Engineer: What is the target?

Analyst: A glycosyltransferase family 2 protein from a Candidatus Gottesmanbacteria bacterium, possibly just one domain of it. The site is a largely hydrophobic helical surface with charged residues around its edges.

Engineer: The target sequence is MMKDGISIIMPAYNEAGNLERAVTSASAVCRKLHIPFEILIVNDGSSDATGDEAETIAKQFPKVRVIQRPCNIGFGYAFRLGLAEASYSYTTLFPSDNEMKKSSFEDLIRARHKADFISAYMANPLMRTMDRRIISHLFVTLCNLLFHLDLRYYTGPFICKTSLVKQAGLTSDGPTFLAELRIRLIGRGATVLEIPFLFEPRKSGVASVFRGKTIYHTGKILIDLIAEDIRGTLRK

The starting design, a 79-residue minibinder with four helices, is MADEPFAEFARELLRAFRLAYEGRLTEEVSDRVIEAARRAREIGPSPEETLRRAAEEMKEEPDYVYVVEKAEEDEDEEQ

Computed backbone of the complex, before any changes:
């Protein structure tokens, strides 16, 4: 039986200088809501001071734990390592570069009981270039068509019961895991509630984990969906 | 013959990604992919079978190597 609360997985790769603000922001939301929580920083083999900073933060913040990797593998792999260590009943992500608005994270947590899977969709898509909006729309439409789903977004933040996330059988090592998770859980009958989220505007755009380099991110996901490596995703 | 819609889907998808990497992706190109996917999905008995057949056809398309190489190059630069 998992304890009631939130396991916040925070994958980090070359995020020196950003971790403490991200930890403080996520912690502040959970404290405001009076919800037990932990933060699992997964250092995915950073070449900068990220790993050392994560250890320092864990000494200062009792709710923070660190998982160190010797080499970089990918965002999805780092998520799976954090998931294996998750001890609370709900699992979510918080980006290590602190680009998600605290109010959006709060909305996500407040909604956690309203469905099996709470899926966030980007409410301000005009922050992207025209070509990135086109390929993002293509990706969502293809996923809905191919998997007989009706989601607004596949690669945004989420909160879900830890047991369900563990049972999904995630296999992707990259950011494709965000779409994989939705396809596996919702395609297998998990109920979904979609809520809007906003990122802080930045000169370089949205946070890398949720908008990254759109062509690379979307291209990799679609190629993986087409390639034989996604074979068990559609099992029913 | 039963594989023609899957080949069309694979071709249009790879073309769309090539054009995206060249900065030439348009809504018209995207719509062609969606329509090809719809036709392929109508014939396929399941999402998994549709994807599997398209993946087999994709490996035969001239744009396949280009798109895969570009995706891998972008991944390396991100890390």
């Amino acid at each position: 039986m998992m304890k009631d609360g939130i396991s916040i997985i925070m994958p980090a790769y070359n995020e020196a200088g950003n971790l403490e603000r991200a930890v403080t922001s996520a912690s502040a939301v959970c404290r405001k809501l009076h919800i037990p929580f932990e933060i699992l920083i997964v250092n995915d083999g950073s070449s900068d001071a990220t790993g050392d900073e994560a250890e320092t933060i864990a000494k200062q913040f009792p709710k923070v734990r660190v998982i160190q990797r010797p080499c970089n593998i990918g965002f999805g792999y780092a998520f799976r390592l954090g998931l294996a260590e998750a001890s609370y009943s709900y699992t979510t992500l918080f980006p290590s570069d602190n680009e998600m608005k605290k109010s959006s994270f709060e909305d996500l947590i407040r909604a956690r009981h309203k469905a099996d899977f709470i899926s966030a969709y980007m409410a301000n898509p005009l922050m992207r270039t025209m070509d990135r909006r086109i390929i993002s729309h293509l990706f969502v439409t293809l996923c809905n068509l191919l998997f007989h789903l009706d989601l607004r977004y596949y690669t945004g933040p989420f909160i879900c019961k830890t047991s369900l996330v563990k049972q999904a059988g995630l296999t992707s090592d990259g950011p494709t895991f965000l779409a994989e998770l939705r396809i596996r859980l919702i395609g297998r009958g998990a109920t979904v509630l979609e809520i809007p989220f906003l990122f802080e505007p930045r000169k370089s755009g949205v946070a890398s984990v949720f908008r990254g380099k759109t062509i690379y991110h979307t291209g990799k996901i679609l190629i993986d969906l087409i390639a034989e490596d996604i074979r068990g995703t559609l099992r029913k | 013959m039963a594989d023609e819609p899957f080949a069309e889907f694979a071709r249009e998808l790879l073309r769309a990604f090539r054009l995206a990497y060249e900065g030439r992706l348009t809504e018209e190109v995207s719509d062609r992919v969606i329509e090809a996917a719809r036709r392929a999905r109508e014939i396929g008995p399941s999402p998994e079978e549709t994807l599997r057949r398209a993946a087999e056809e994709m490996k035969e398309e001239p744009d396949y190597v280009y798109v895969v190489e570009k995706a891998e190059e972008d991944e390396d630069e991100e890390q």

What kind of evidence do we have?

Analyst: Every structure and binding outcome here is computed, and none is measured.

Engineer: Does Arg41Lys/Met58Glu in the binder damage the interface?

Analyst: Yes, predicted binding suffers badly. Arg41 in helix 2 hydrogen-bonds to the target's His148 and Leu146 backbone, while Met58 in helix 3 rests against target Ile226. The mutant has no reliable pose. Lysine offers fewer hydrogen-bond donors and glutamate puts charge beside a hydrophobic residue, so either could be responsible.

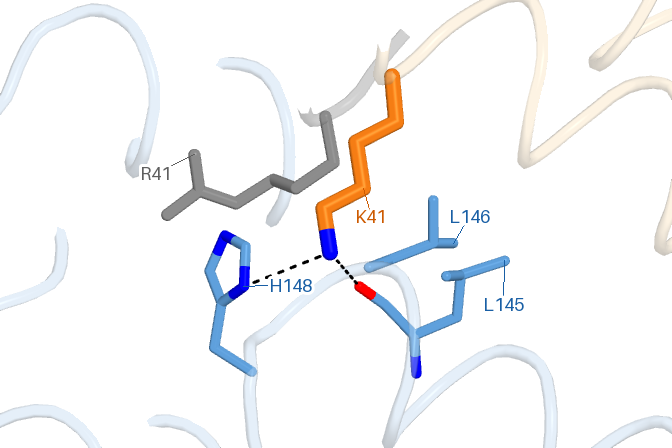
Arg41Lys near target Leu145, Leu146 and His148, with the old side chain gray, the new one orange and target residues blue. Only one of the repeated predictions is pictured each time, with dashes for its possible hydrogen bonds; the discussion ignores those that don't recur across predictions.

Engineer: Does Phe9Val raise binding?

Analyst: It doesn't; it lowers predicted binding sharply. Phe9 in helix 1 lies against target Leu142, and with valine the binder cannot be placed confidently. The smaller side chain probably leaves a gap in the hydrophobic packing.

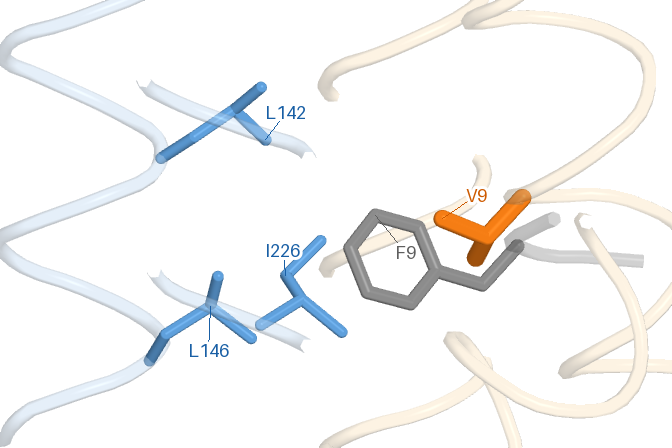
Phe9Val near target Leu142, Leu146 and Ile226.

Engineer: Would Arg41Asn/Ala55Gln/Asp74Glu tighten or loosen the grip?

Analyst: Loosen it greatly, by prediction, leaving no dependable pose. Asparagine may be too short for Arg41's hydrogen bonds, glutamine brings a polar group to Ala55's contact with target Ile226, and glutamate lengthens a side chain touching target Tyr216. Their effects cannot be separated.

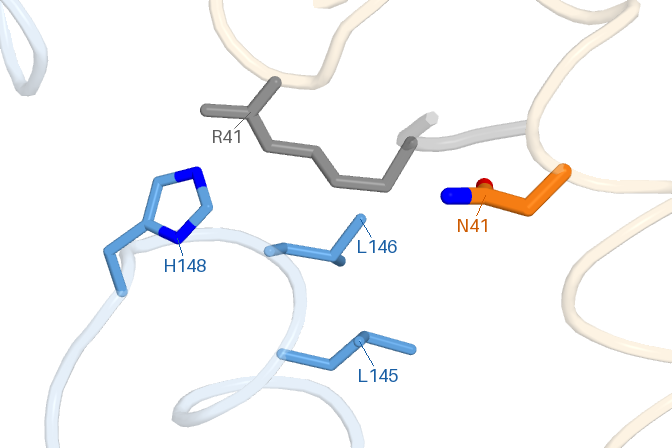
Arg41Asn overlaid on the starting pose, near target Leu145, Leu146 and His148.

Engineer: How would binding shift with Ile34Met/Ala55Leu/Glu56Ala?

Analyst: It would likely weaken a great deal, and the pose becomes uncertain. Ile34 in helix 2 meets target Leu138 and Thr141, whereas Glu56 has no stable contact. Leucine at 55 might crowd target Ile226, but that is only one possible cause.

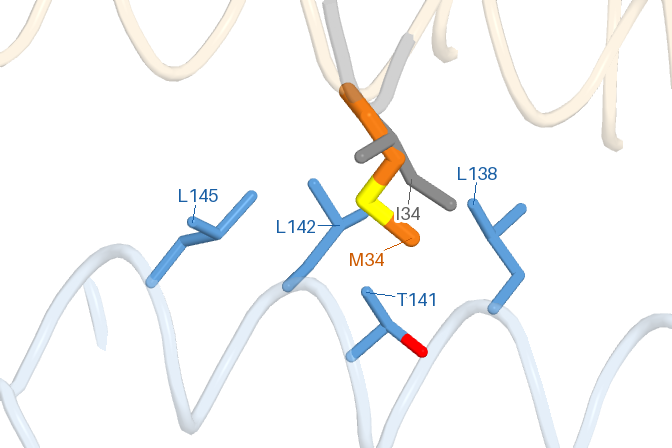
Ile34Met near target Leu138, Thr141, Leu142 and Leu145.

Engineer: Would Leu25Ile/Ser30Ala/Ala71Leu be a step backward?

Analyst: No, a predicted step forward, and it becomes the working design. Ile25, in a loop, keeps target Ile134 and Ile135 and adds Asp131. Ala30 settles against target Leu138, which serine only grazed. Leu71 in helix 4 reaches target Tyr216, Gly219, Lys220 and Ile223, where alanine made little contact. Binder Ala20 also picks up target Ile135. Fuller nonpolar packing plausibly explains the gain, though no single mutation can claim it.

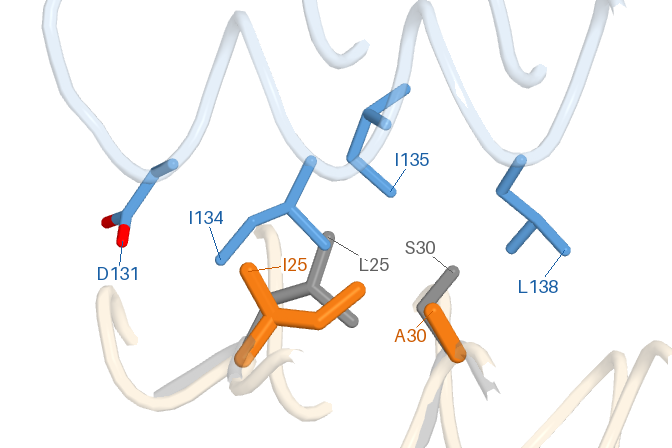
Leu25Ile and Ser30Ala near target Asp131, Ile134, Ile135 and Leu138.

Engineer: Does Tyr21Gln/Leu71Lys/Gln79Arg harm the interface?

Analyst: Yes, binding likely suffers severely, and no convincing pose emerges. Lysine replaces the well-packed Leu71 with a positive charge near target Lys220, a plausible culprit. But Tyr21's light touch on target Tyr216 and Gln79's backbone hydrogen bond to target Tyr13 could also be disturbed.

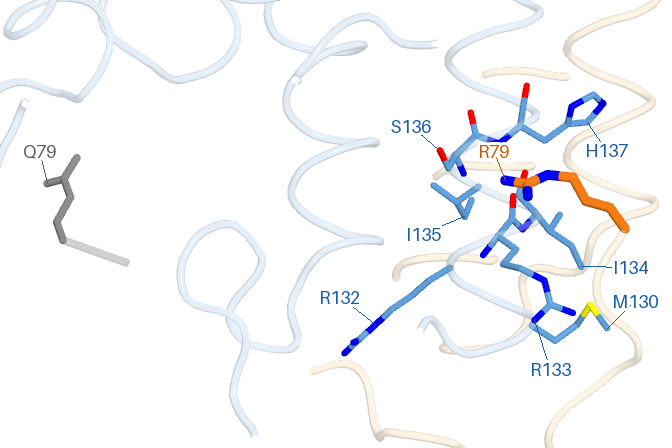
Gln79Arg overlaid on the working design's pose, near target residues Met130 through His137.

Engineer: Does Phe17Tyr improve binding?

Analyst: It does, in the prediction, and it joins the working design. This helix 1 ring keeps target Gly219 and trades Leu222 for Ile223. Binder Leu13 takes up target Leu222, while Met58 loses target Ile223. The added hydroxyl shows no hydrogen bond in this model, so the benefit may come from repacking.

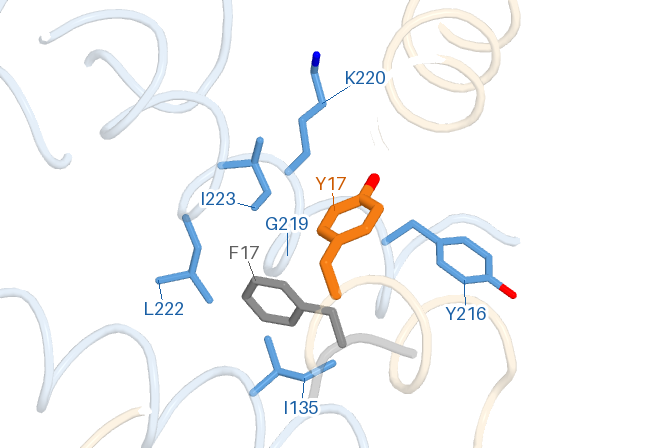
Phe17Tyr near target Ile135, Gly219, Leu222 and Ile223.

Engineer: Would Ala20Met/Tyr21Phe/Glu78Ile tighten the grip or loosen it?

Analyst: Likely loosen it, and the pose shifts. Met20 adds target Tyr216 to its Ile135 contact, but Phe21 loses the hold tyrosine had on Tyr216. Ile78 leans on target Lys213 and His217, which glutamate only brushed. Binder Phe9 loses target Leu146 and Leu71 loses target Ile223, so the local gains seem to cost packing elsewhere.

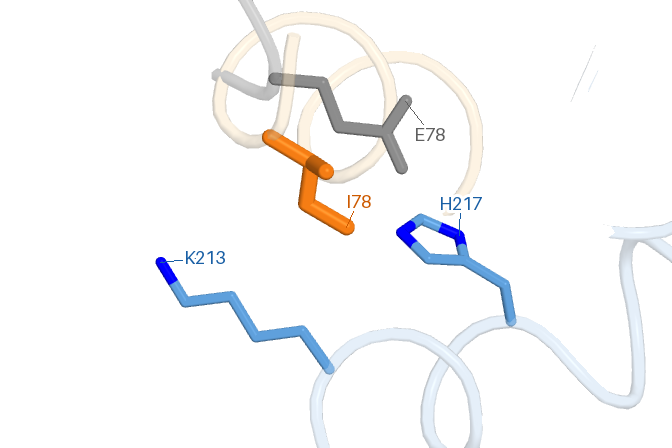
Glu78Ile near target Lys213 and His217, with the earlier binder overlaid on the mutant's pose.

Engineer: What happens to binding with Ala30Lys/Thr50Phe/Ala55Leu?

Analyst: It is predicted to weaken drastically, with the binder docking differently. Position 30 moves from target Leu138 to Leu145 and Leu146, position 50 from the edge of Leu146 to Ile223, and position 55 from Ile226 and Ile230 to Asp131. Three larger side chains probably cannot all fit the original arrangement.

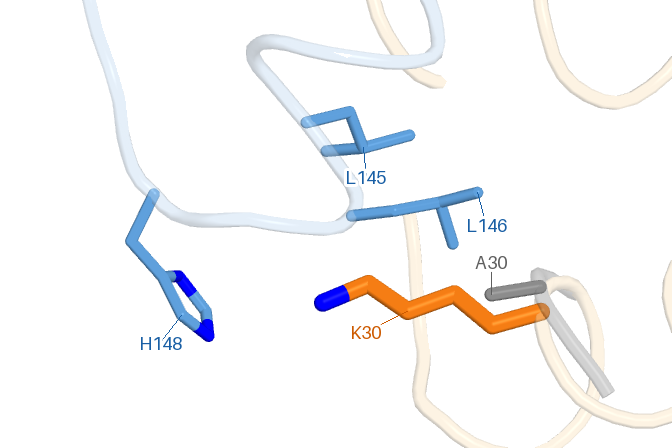
Ala30Lys near target Leu145, Leu146 and His148, with the earlier binder overlaid on the mutant's pose.

Engineer: Would Ile34Met/Met58Ala/Leu71Tyr set the binder back?

Analyst: Yes, predicted binding worsens. Met34 extends to target Leu142 and Leu145, and binder Phe9 and Tyr17 gain target Leu142 and Ile135, respectively. However, Ala58 no longer reaches target Ile226, and Tyr71 keeps target Lys220 but loses Ile223. Those hydrophobic losses may outweigh the gains.

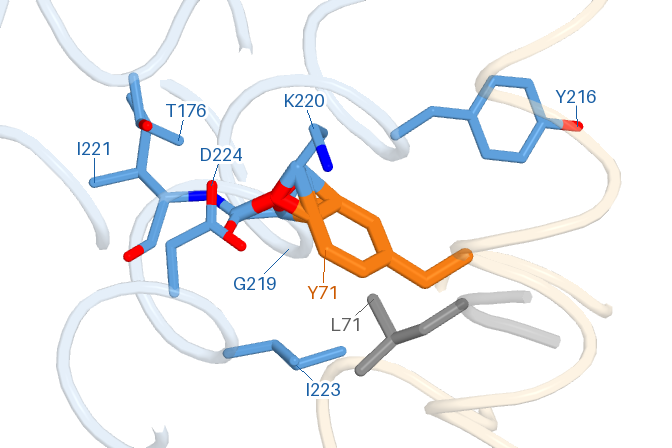
Leu71Tyr near target Tyr216, Gly219, Lys220 and Ile223.

Engineer: Does Tyr21Arg/Val33Leu/Leu51Tyr damage the interface?

Analyst: Yes, binding likely suffers heavily, with no trustworthy pose. Tyr21 contacts target Tyr216, Val33 fits against target Leu138 and Leu142, and Leu51 sits among target Leu146, Phe147 and Ile226. Enlarging two apparently snug residues could cause clashes, though the new charge at 21 may also contribute.

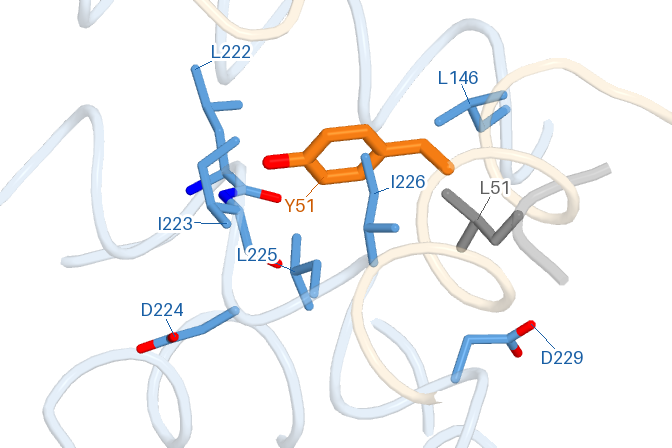
Leu51Tyr overlaid on the working design's pose, near target Leu146, Leu222, Leu225 and Ile226.

Engineer: Does Glu27Leu/Glu48Ala raise binding?

Analyst: It doesn't; predicted binding falls steeply. Leu27 in helix 2 touches target Ile134 just as glutamate does. Glu48 in helix 3 skims target Phe147, Asp229 and Leu234, and alanine keeps only a faint Asp229 contact. Such small changes don't explain so large a drop.

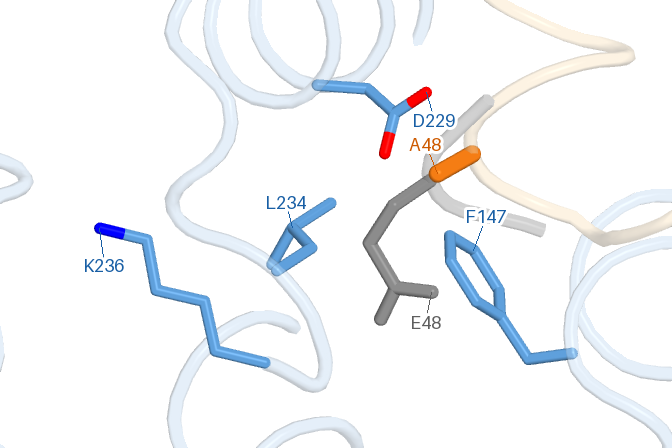
Glu48Ala, from the double mutant, near target Phe147, Asp229, Leu234 and Lys236.

Engineer: Would Glu48Ala alone tighten or loosen the grip?

Analyst: Likely loosen it, though less than the pair does. The same faint contacts disappear, which explains little. The comparison suggests that Glu27Leu adds harm of its own, despite facing a hydrophobic target residue.

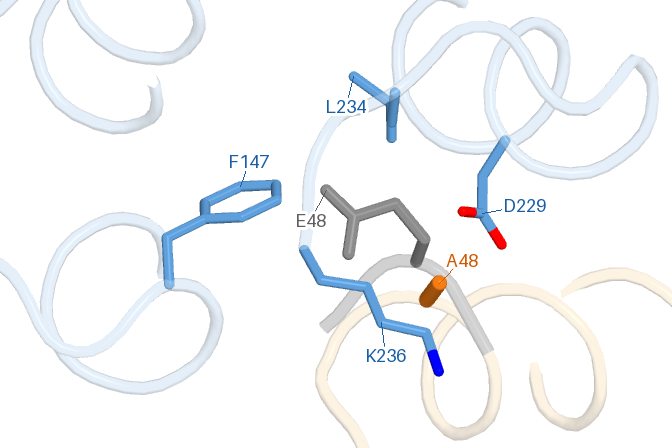
Glu48Ala alone, near target Phe147, Asp229, Leu234 and Lys236.

Engineer: How would binding shift with Pro5Ala/Val65Ala?

Analyst: It would probably strengthen, and both mutations enter the working design. Neither position has a stable target contact, before or after. Yet binder Tyr17 gains packing with target Ile135 and Thr218 and a hydrogen bond to Thr218, while Leu13 loses target Leu222 and Leu71 loses target Lys220. Alanine favors helices, so the changes in helices 1 and 4 may help indirectly by adjusting the bundle.

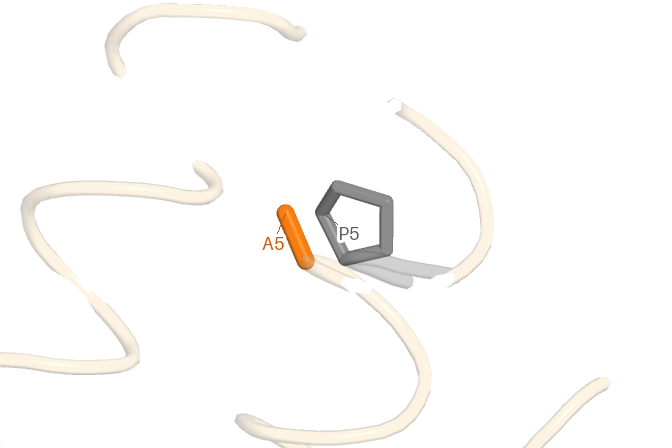
Pro5Ala, with no target residue close enough to be drawn.

Engineer: Would Tyr17Phe/Glu60Gly be a step backward?

Analyst: Yes, binding is expected to worsen. Phe17 keeps target Thr218, Gly219 and Leu222, but loses Ile135, Ile215 and the hydrogen bonds to Thr218 and the Gly219 backbone. That agrees with the earlier preference for tyrosine, although glycine at 60, away from the target, could also destabilize helix 3.

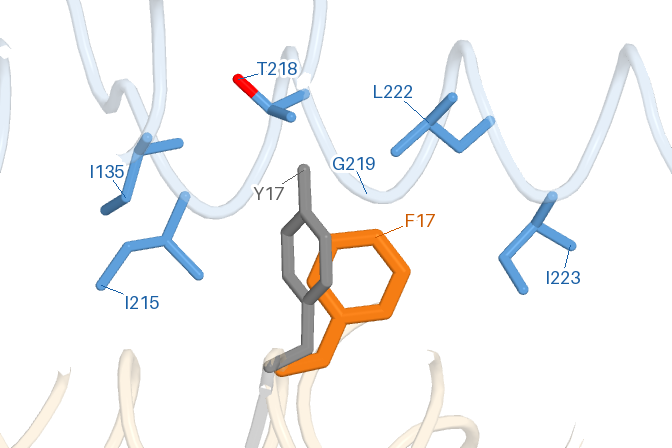
Tyr17Phe near target Ile135, Ile215, Thr218, Gly219 and Leu222.

Engineer: Does Glu56Arg hurt the interface?

Analyst: Yes, binding likely suffers. Neither side chain at this helix 3 position holds the target steadily, but binder Tyr17 loses both hydrogen bonds and its contact with target Ile135. The charge reversal seems to act indirectly, by a route the contacts don't reveal.

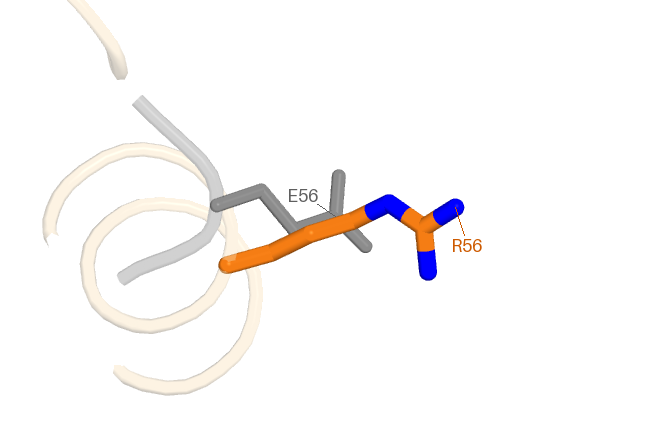
Glu56Arg, with no target residue near enough to be drawn.

Engineer: Does Ala37Ser/Arg38Gln/Glu48Asp increase binding?

Analyst: It doesn't; it lowers predicted binding substantially. Ser37 grazes target Leu142 and Leu145 as alanine does, and Gln38 sits closer against Leu145 than arginine. Glu48 in the working design packs against target Arg235 and forms a salt bridge with it. Aspartate keeps the bridge but loses the packing and lies close to target Asp229. Repulsion there, or serine's polarity beside leucines, may be to blame.

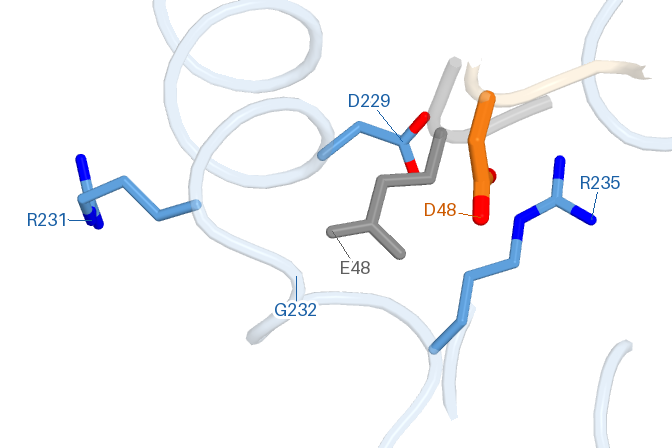
Glu48Asp near target Asp229, Arg231 and Arg235.

Engineer: Would Glu48Ala tighten or loosen the grip of this working design?

Analyst: Loosen it, according to the prediction. Alanine gives up the salt bridge and packing with target Arg235, and binder Tyr17 loses target Ile135 and Thr218, including that hydrogen bond. Glutamate's length and charge both appear useful here, though the bridge cannot explain alanine's earlier loss, when none was present.

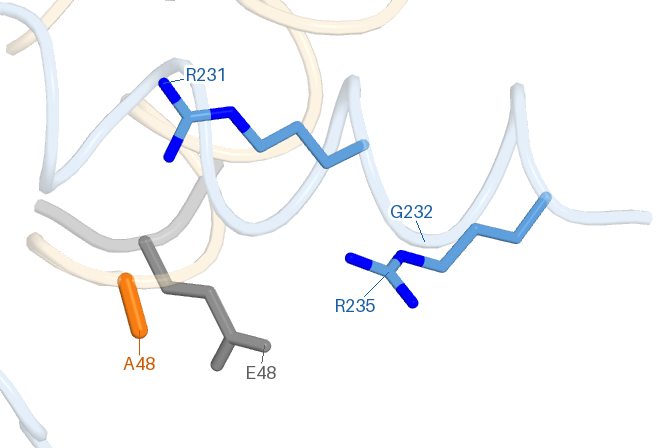
Glu48Ala near target Arg231, Gly232 and Arg235.

Engineer: Which design is best overall?

Analyst: The one carrying Pro5Ala/Phe17Tyr/Leu25Ile/Ser30Ala/Val65Ala/Ala71Leu. It is predicted to bind far better than the start, with a confidently modelled interface. Its sequence is MADEAFAEFARELLRAYRLAYEGRITEEVADRVIEAARRAREIGPSPEETLRRAAEEMKEEPDYAYVVEKLEEDEDEEQ

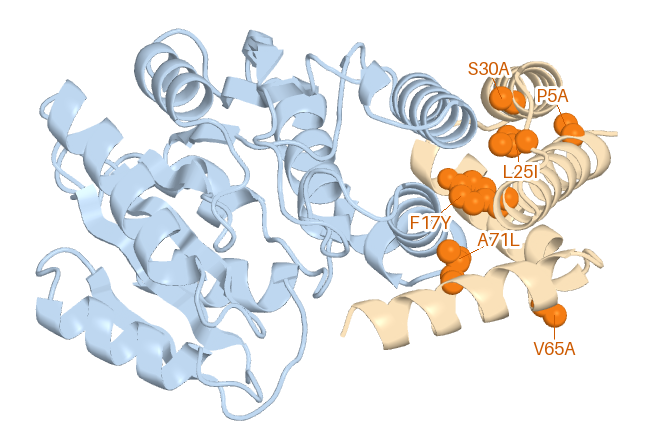
The final complex, with the target pale blue, the binder pale orange and side chains that differ from the start as orange spheres.

Engineer: What does this target want from a binder?

Analyst: The predictions favor closely fitted nonpolar side chains across two stretches of the target. Against its Ile134 to Phe147 stretch, the binder places a large ring at 9, Ile25, a small Ala30, Val33 and Ile34. Against its Ile215 to Ala227 stretch, it places Leu51, a small Ala55, Met58 and Leu71. Binder Tyr17 spans both, hydrogen-bonding to target Thr218 and Gly219. At the rim, binder Arg41 lies along target Leu145 and Leu146, while Glu48, Glu75 and Glu77 pair with target Arg235, Lys220 and Lys213, respectively.

Single mutations argue against valine at 9, phenylalanine at 17, alanine at 48 and arginine at 56. Combined mutations suggest, less certainly, keeping Glu27 and avoiding extra bulk at 30, 33, 51 and 55 or charge at 58 and 71. Positions away from the interface also deserve care, since changes there move predicted binding in both directions.